# Design review: a two-helix minibinder against the archaeal protein Alba

The target is Alba, a DNA/RNA-binding protein from Archaea; the sequence used here may be one domain of it. Everything below about structure, contacts and binding was inferred by computation, and none of it was observed in an experiment.

Target, Alba: MSSVRSDIIYIGKKPLMTYVTSAIIQLATLPIITIKARGQSMGVAIDVSQIVLRKTKPAFSIADIKIGSESLVSSDGRNRDVSTIDISIKRNTP

Starting binder, 92 residues: DTAIRAIKRAIRMLEFFIKILKDLIDELKKELAKEKKKKAKPGKDDDDDDEEIEEEIEEDKEFIRLIRKIINIFKGYLREAEEILIMLAKAD

A model of the two together, with the target as the first chain:
């Protein structure tokens, strides 16, 4: 919980521009970042990535997109599978 | 020539990021104003809503402070890059 990596942005329920801001801040100093989302937040992750690319064109590009699944344990002990997406954005080589 | 092109690209990138970061500060100031309005109109006897809004206000303030620090650092890098470009031009 407290060991969130600085090169990863987890999409939650904050305003869209908050995530865009965080991503651009990180890309100002890091060569690659990853935007992670689950379930219904996956569309937001795509939107964030495209806004970031548009605002920073042509300095960065999509490095990788991974689609997957995670098993989560709810408070009642049941397992639930949730779709996931990881979108990596990298600095372009000059 | 190759070194000069690399420095000019770095200067353009720094200028571009500084502009983007300044625009982001303006957007965050608008968000901060909205959040302060929400705090001024909380529901009666609902301290949990006030605490969530307070956290959003504090987070936006931290973003603005962080972005300002980064802008200042980038302005320093820009000055250094401009000095290097001048030295390379004098080497001709």
């Amino acid at each position: 919980m407290s060991s969130v990596r600085s090169d990863i942005i987890y999409i939650g329920k904050k305003p869209l521009m908050t995530y865009v801001t965080s991503a651009i801040i990180q890309l100002a100093t890091l060569p690659i970042i990853t935007i992670k989302a689950r379930g219904q937040s996956m569309g937001v992750a795509i939107d964030v990535s495209q806004i970031v690319l548009r605002k920073t064109k042509p300095a960065f590009s999509i490095a990788d997109i991974k689609i997957g699944s995670e098993s989560l344990v709810s408070s009642d002990g049941r397992n639930r599978d949730v779709s996931t997406i990881d979108i990596s954005i990298k600095r372009n080589t000059p | 020539d190759t070194a000069i092109r690399a420095i000019k690209r770095a200067i353009r990138m720094l200028e571009f990021f500084i502009k983007i970061l300044k625009d982001l500060i303006d957007e965050l100031k608008k968000e901060l104003a909205k959040e302060k309005k929400k705090k001024a109109k909380p529901g009666k006897d609902d301290d949990d809503d006030d605490e969530e809004i307070e956290e959003e206000i504090e987070e936006d303030k931290e973003f603005i402070r962080l972005i300002r620090k980064i802008i200042n650092i980038f302005k320093g890098y820009l000055r250094e890059a401009e000095e290097i470009l001048i030295m390379l031009a004098k080497a001709d």

The starting binder placed two helices against the target helix that runs from L16 to A28. Binder helix 1 supplied F17, I20 and L24, which met a greasy patch including target T21, I24, A28 and F60, while F16 reached T56 and E27 lay against M17. Binder helix 2 added F63, L66, I67 and F74 along T18, I25 and A28, and its E59 formed a salt bridge with target K14. At the outer end of helix 1, R9 and M13 touched P94 and A59. The site is therefore mostly nonpolar, with lysines (K13, K14, K55) at its edges.

Each variant below is compared with the parent, meaning the best design so far.

## 1. F17G

The first variant carried one substitution, F17G, in the middle of helix 1, and it was predicted to bind much worse. The parent stayed the starting design. F17 had packed on target I24, A28 and F60. The model found no trustworthy placement for the variant, so its new contacts cannot be read. Glycine has no side chain to fill a nonpolar patch, which probably explains the loss.

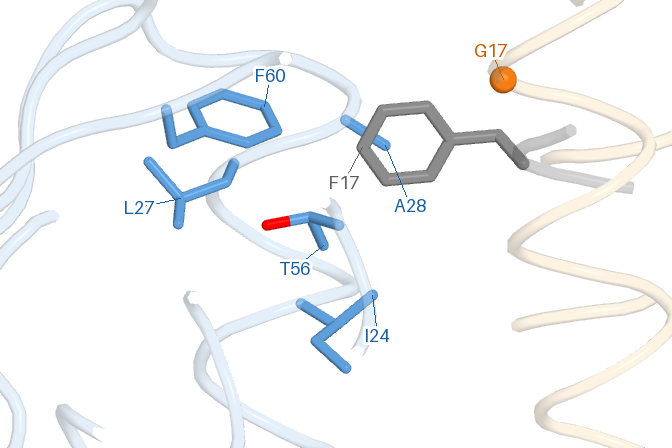
Close-up of F17G, with the old side chain in gray, the new residue in orange and target residues I24, L27, A28, T56 and F60 in blue. Each close-up shows one of several predicted models, with close polar atoms joined by dashes; the text follows the consensus of the predictions, so the two can differ.

## 2. I20S and F74Y

Two substitutions were made together, I20S in helix 1 and F74Y in helix 2. Computed binding went down sharply, and the parent was kept. I20 had packed on target I24 and T56, and F74 on A28; the variant gave no reliable pose. Both changes put a hydroxyl group where the parent was purely nonpolar, a likely handicap here, but the pair does not show which one mattered more.

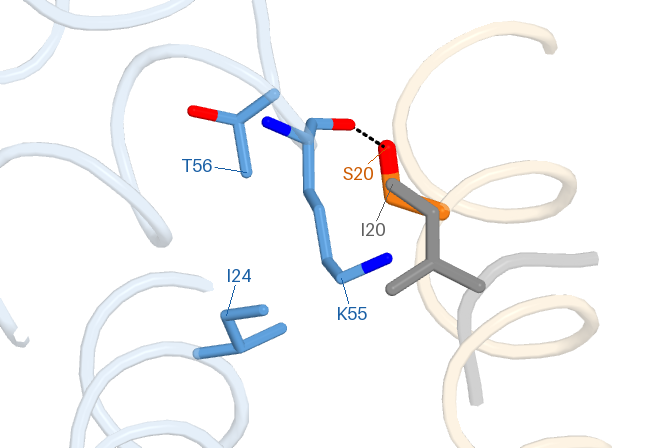
Close-up of I20S beside target residues I24, K55 and T56.

## 3. I11V and E56F

This variant combined I11V in helix 1 with E56F near the start of helix 2. The modelled interface improved greatly, and the variant became the new parent. Position 11 had no steady target contact before or after. E56 had none either, whereas F56 packed on target P15. An aromatic ring generally packs well against proline, so F56 is the likelier source of the gain, though the two changes were never separated.

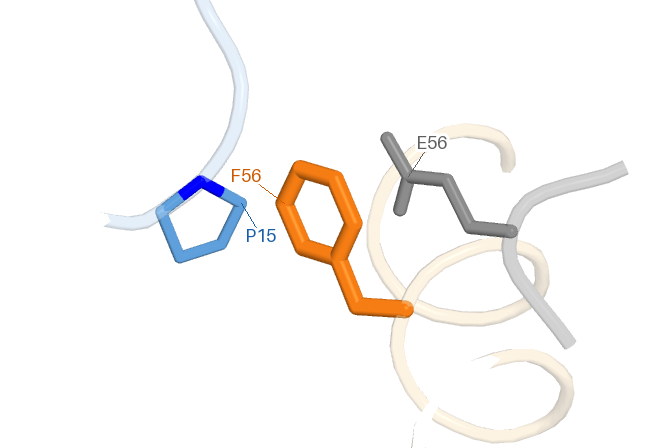
Close-up of E56F beside target residue P15.

## 4. F63Q and L66W

Both substitutions, F63Q and L66W, lay on helix 2, facing the target helix. The variant was predicted to bind worse, so the parent was unchanged. Q63 kept contact with target T18 and T21 but lost I25, while W66 held I25 and added T21 and S22. Elsewhere, the salt bridge from binder E59 to target K14 disappeared. Losing that charge pair, along with a polar side chain at 63, may have outweighed the tryptophan's extra contacts.

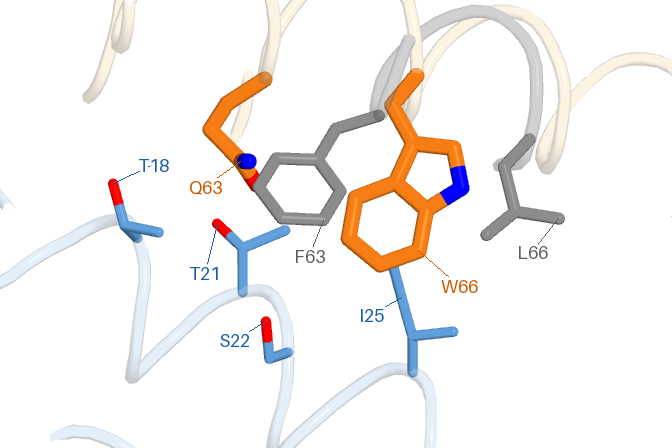
Close-up of F63Q and L66W beside target residues T18, T21, S22 and I25.

## 5. F63L

Here F63L was tested alone on helix 2. Predicted affinity was essentially level with the parent, which was retained. L63 still packed on target T18 and T21 but no longer on I25. In compensation, binder I20 met I24, L24 met K55 and E31 met P15. Leucine is smaller than phenylalanine but still nonpolar, which fits a result with little net change.

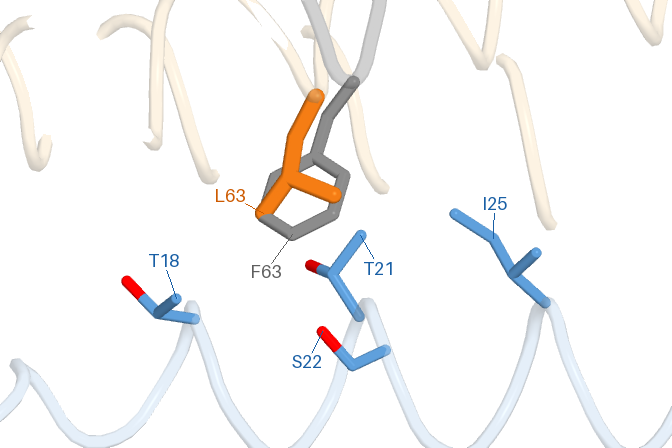
Close-up of F63L beside target residues T18, T21, S22 and I25.

## 6. L24R

The substitution L24R put a positive charge in the middle of helix 1's contact face. It was expected to reduce affinity severely, and the parent stood. L24 had packed on target T21 and I24; no dependable pose emerged for R24. A charged side chain is costly to bury against isoleucine, and nearby K55 is also positive, so arginine appears poorly suited to this spot.

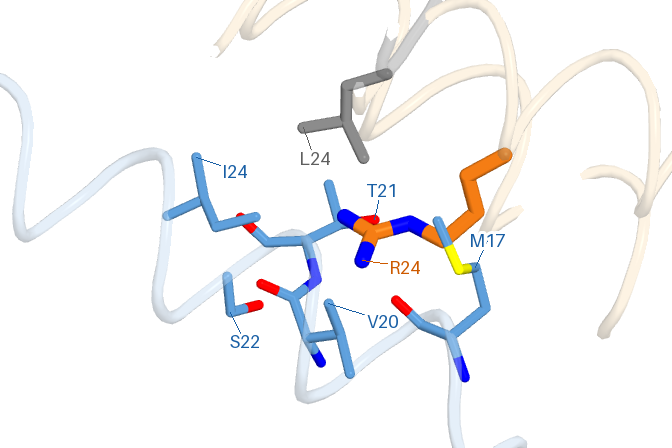
Close-up of L24R, with the variant laid onto the earlier design's pose, beside target residues M17, V20, T21, S22 and I24.

## 7. L21F

With L21F, also on helix 1, the modelled interface improved, and this variant became the new parent. L21 had made only marginal contact with target I24. F21 packed on I24, I25 and A28, all nonpolar. The larger side chain probably covered more of that greasy surface.

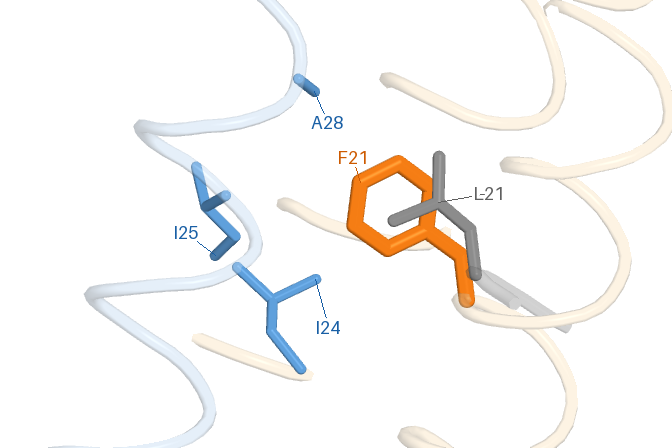
Close-up of L21F beside target residues I24, I25 and A28.

## 8. F21S

The same position was then changed to serine, F21S. Computed binding fell, and the parent with F21 was kept. S21 had no steady contact with the target, and binder F17 also lost A28 and F60. New contacts appeared further along helix 1: a salt bridge from D23 to target K55, L28 against T21 and E31 against P15. They did not make up the difference, presumably because a small polar residue left the nonpolar patch uncovered.

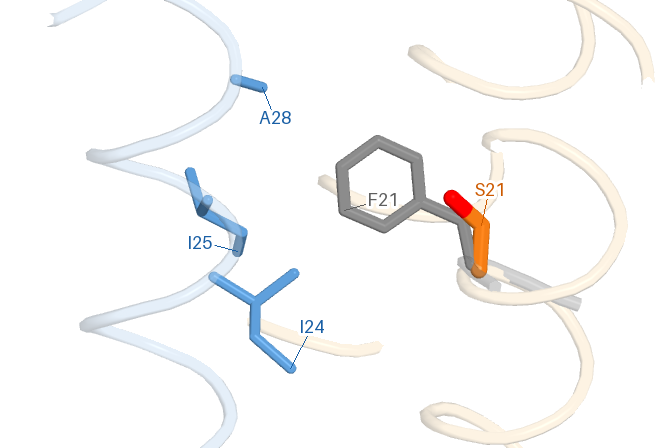
Close-up of F21S beside target residues I24, I25 and A28.

## 9. I70L

I70L swapped one nonpolar side chain for another of the same size on helix 2. The variant was predicted to bind about as well as the parent, which was not replaced. I70 had only grazed target I25, whereas L70 packed on it. At the same time, binder F21 lost its contacts with I24 and I25. That looks like a trade within one nonpolar cluster.

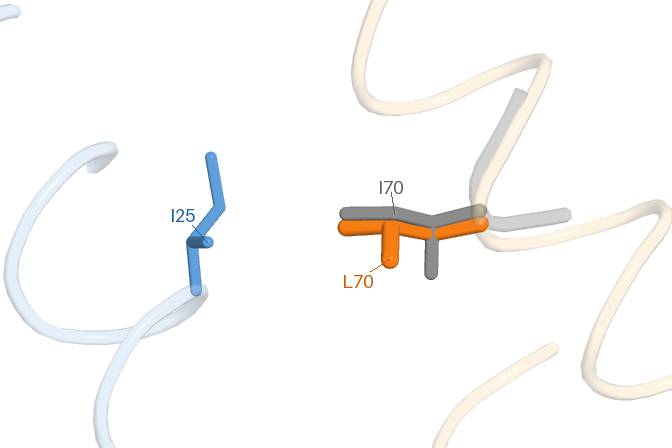
Close-up of I70L beside target residue I25.

## 10. F16P and L66F

This variant paired F16P in helix 1 with L66F in helix 2. It was expected to bind less well, and the parent remained in place. F16 had packed on target T56 and A59, but P16 made no steady contact. F66 kept the contact with I25 that L66 had made. Proline tends to disturb a helix and is smaller than phenylalanine, so F16P is the more suspect change, though the pair leaves this unproven.

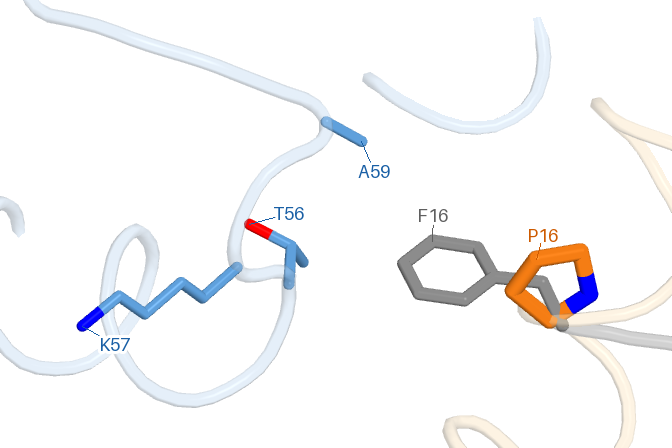
Close-up of F16P beside target residues T56, K57 and A59.

## 11. F17E and I20A

Two neighbouring contact positions on helix 1 changed at once, F17E and I20A. Predicted affinity dropped steeply, and the parent was kept. F17 had packed on target L27, A28 and F60, and I20 on T56. No credible pose was found for the variant. A negative charge among nonpolar residues and a shortened side chain would both be expected to hurt, but their shares cannot be divided.

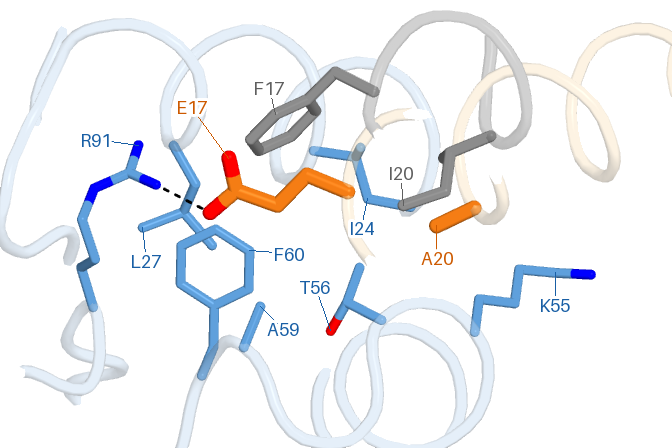
Close-up of F17E and I20A beside target residues I24, L27, K55, T56, A59, F60 and R91.

## 12. E27A and L28Y

E27A and L28Y sat side by side toward the later part of helix 1. Together they were predicted to bind worse, leaving the parent as it was. E27 had packed on target M17 and formed a salt bridge with K55; A27 did neither. Y28 gained packing on T21 and hydrogen bonds to T21 and to the backbone of M17, where L28 had barely reached T21. The lost charge pair may have cost more than the tyrosine brought.

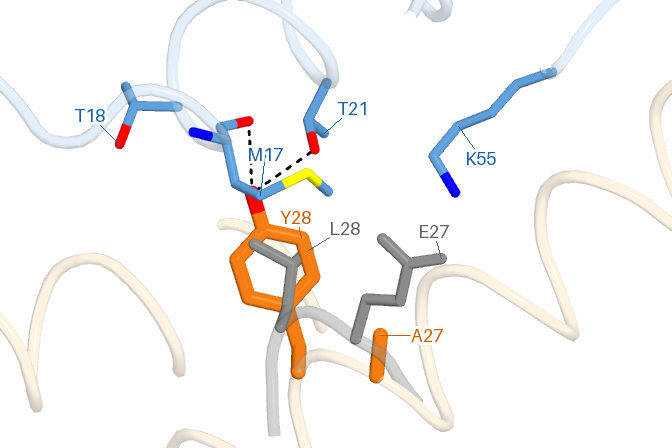
Close-up of L28Y and E27A beside target residues M17, T18, T21 and K55.

## 13. L24W

L24W placed a much larger side chain at the position where arginine had been tried. The modelled interface deteriorated, and the parent was retained. L24 had packed on target I24; W24 touched M17, V20, T21, I24 and K55 and made a hydrogen bond to T21. The contacts do not explain the decline. Tryptophan's bulk may carry a cost that a contact list does not show.

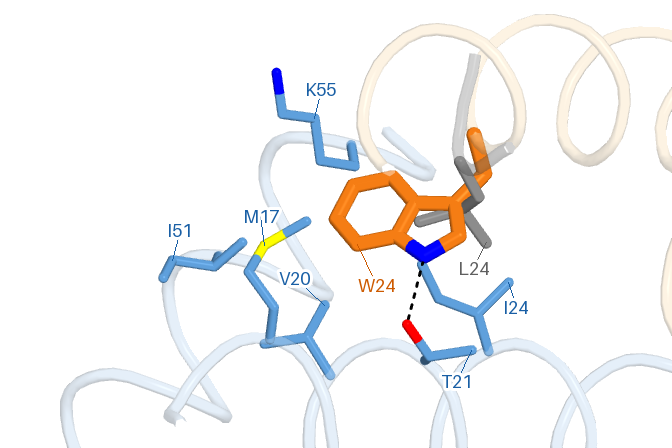
Close-up of L24W beside target residues M17, V20, T21, I24, I51 and K55.

## 14. F63L

F63L was tried again, this time in a parent that carried F21. Computed binding went up, and the variant became the new parent. As before, L63 kept target T18 and T21 and gave up I25. Elsewhere, binder I20 packed on I24, L24 packed on K55, and D23 formed a salt bridge with K55. That charge pair was absent from the gains when F63L was first tried, so it may have contributed, but the contacts do not settle the matter.

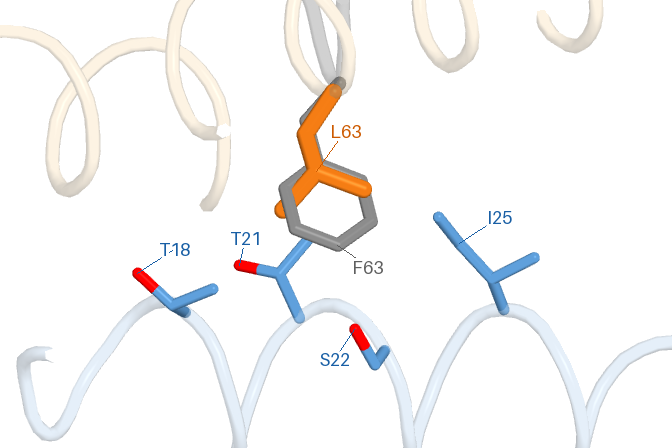
Close-up of F63L in the later parent, beside target residues T18, T21, S22 and I25.

## 15. L28P and E52N

This variant joined L28P in helix 1 to E52N in helix 2. It was predicted to bind far worse, and the parent stayed. L28 had packed on target M17 and T21, and E52 had formed a salt bridge with K13; neither replacement made a steady contact. Binder D23 also lost K55, and E31 lost P15 and its hydrogen bond to the M17 backbone, while F74 gained A28. Proline's tendency to break helices may explain the wider losses, although E52N also removed a useful charge.

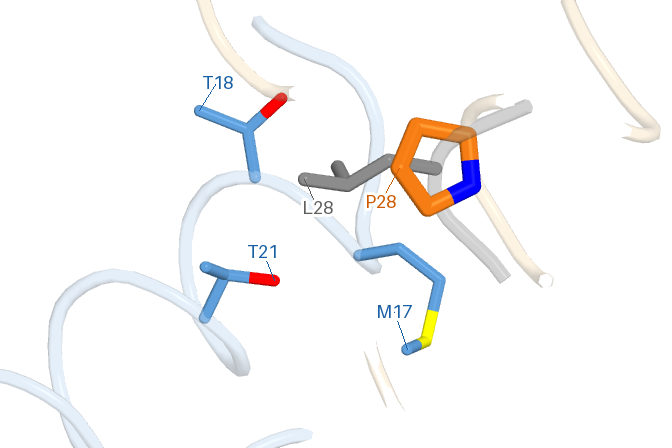
Close-up of L28P beside target residues M17, T18 and T21.

## 16. M13L

M13L exchanged two nonpolar side chains near the start of helix 1. Predicted affinity was practically unchanged, and the parent was not replaced. In this parent M13 had no steady contact with the target, and L13 had none either. A neutral result is what one would expect from a similar residue away from the interface.

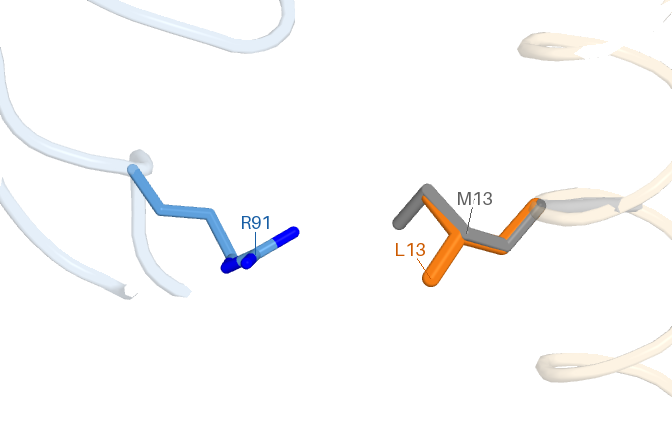
Close-up of M13L beside target residue R91.

## 17. F56V

F56V returned to the position near the start of helix 2 that had earlier gained a phenylalanine. The variant was expected to lose a great deal of affinity, and the parent was kept. F56 had packed on target K13, K14 and P15, while V56 held only P15. On helix 1, D23 lost its salt bridge with K55 and E31 lost M17, despite small gains by F17 and F74. Valine is nonpolar but smaller and not aromatic, so it probably could not cover the lysines and proline together.

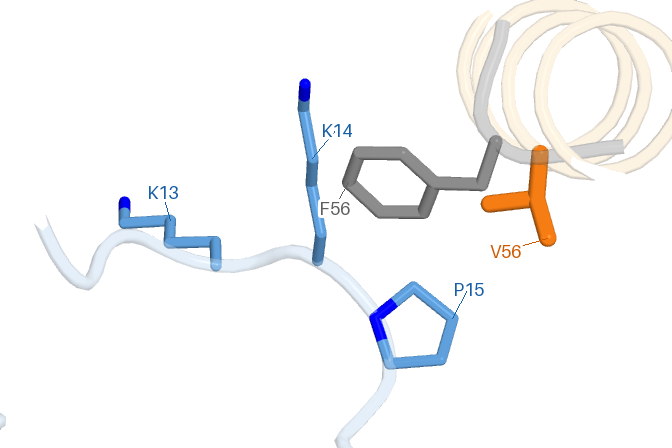
Close-up of F56V beside target residues K13, K14 and P15.

## 18. E35L

E35L replaced an acid with a nonpolar residue near the end of helix 1. The variant was predicted to bind better and became the new parent. Both E35 and L35 packed on target P15, and binder E31 gained a hydrogen bond to the backbone of L16. Leucine is the more natural partner for proline's nonpolar surface, which may account for the gain.

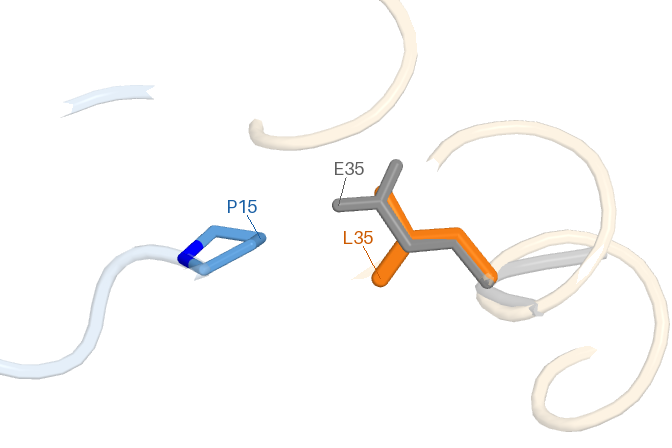
Close-up of E35L beside target residue P15.

## The best design

The E35L variant was the best overall, predicted to bind far better than the starting design. It carried I11V, L21F, E35L, E56F and F63L, and its modelled interface was confident.

Final binder: DTAIRAIKRAVRMLEFFIKIFKDLIDELKKELAKLKKKKAKPGKDDDDDDEEIEEFIEEDKELIRLIRKIINIFKGYLREAEEILIMLAKAD

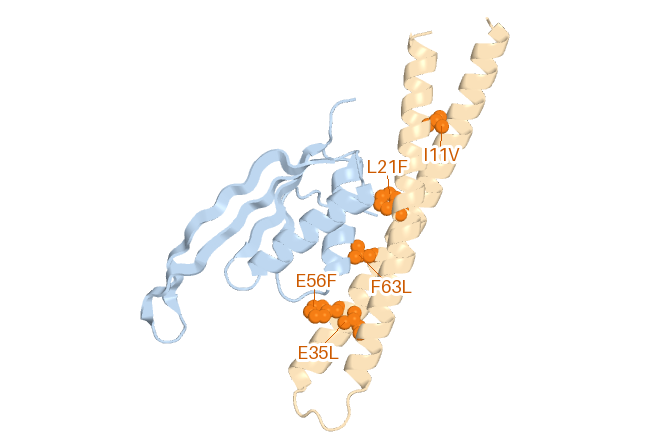
The whole final complex, with the target in pale blue, the binder in pale orange and the side chains that differ from the start as orange spheres.

## What this target wants from a binder

The predictions favor a nonpolar face on helix 1, set against the target helix from L16 to A28. Position 17 calls for a large aromatic: glycine was computed to fail there, and glutamate failed alongside I20A. Position 21 favored phenylalanine over both leucine and serine. Position 24 favored leucine, since arginine was predicted to be very poor and even tryptophan, with more contacts, scored lower. Isoleucine at 20 and phenylalanine at 16 look worth keeping, but they were only ever changed alongside other residues.

On helix 2, phenylalanine at 56 was favored for covering K13, K14 and P15, and valine was not an adequate substitute. Position 63 accepted leucine, with a predicted benefit only once F21 was present. Leucine at 35 suited P15 better than glutamate did.

Acids belong at the rim, where the target's lysines are: D23 and E27 pair with K55, and E59 with K14. The evidence for these is indirect, because E27 was changed only together with L28, and D23 and E59 were never changed themselves. What the predictions advise against is charge or small polar groups in the nonpolar centre, and they give reason for caution about proline within the contacting helices. They also warn that a longer list of contacts does not guarantee stronger predicted binding.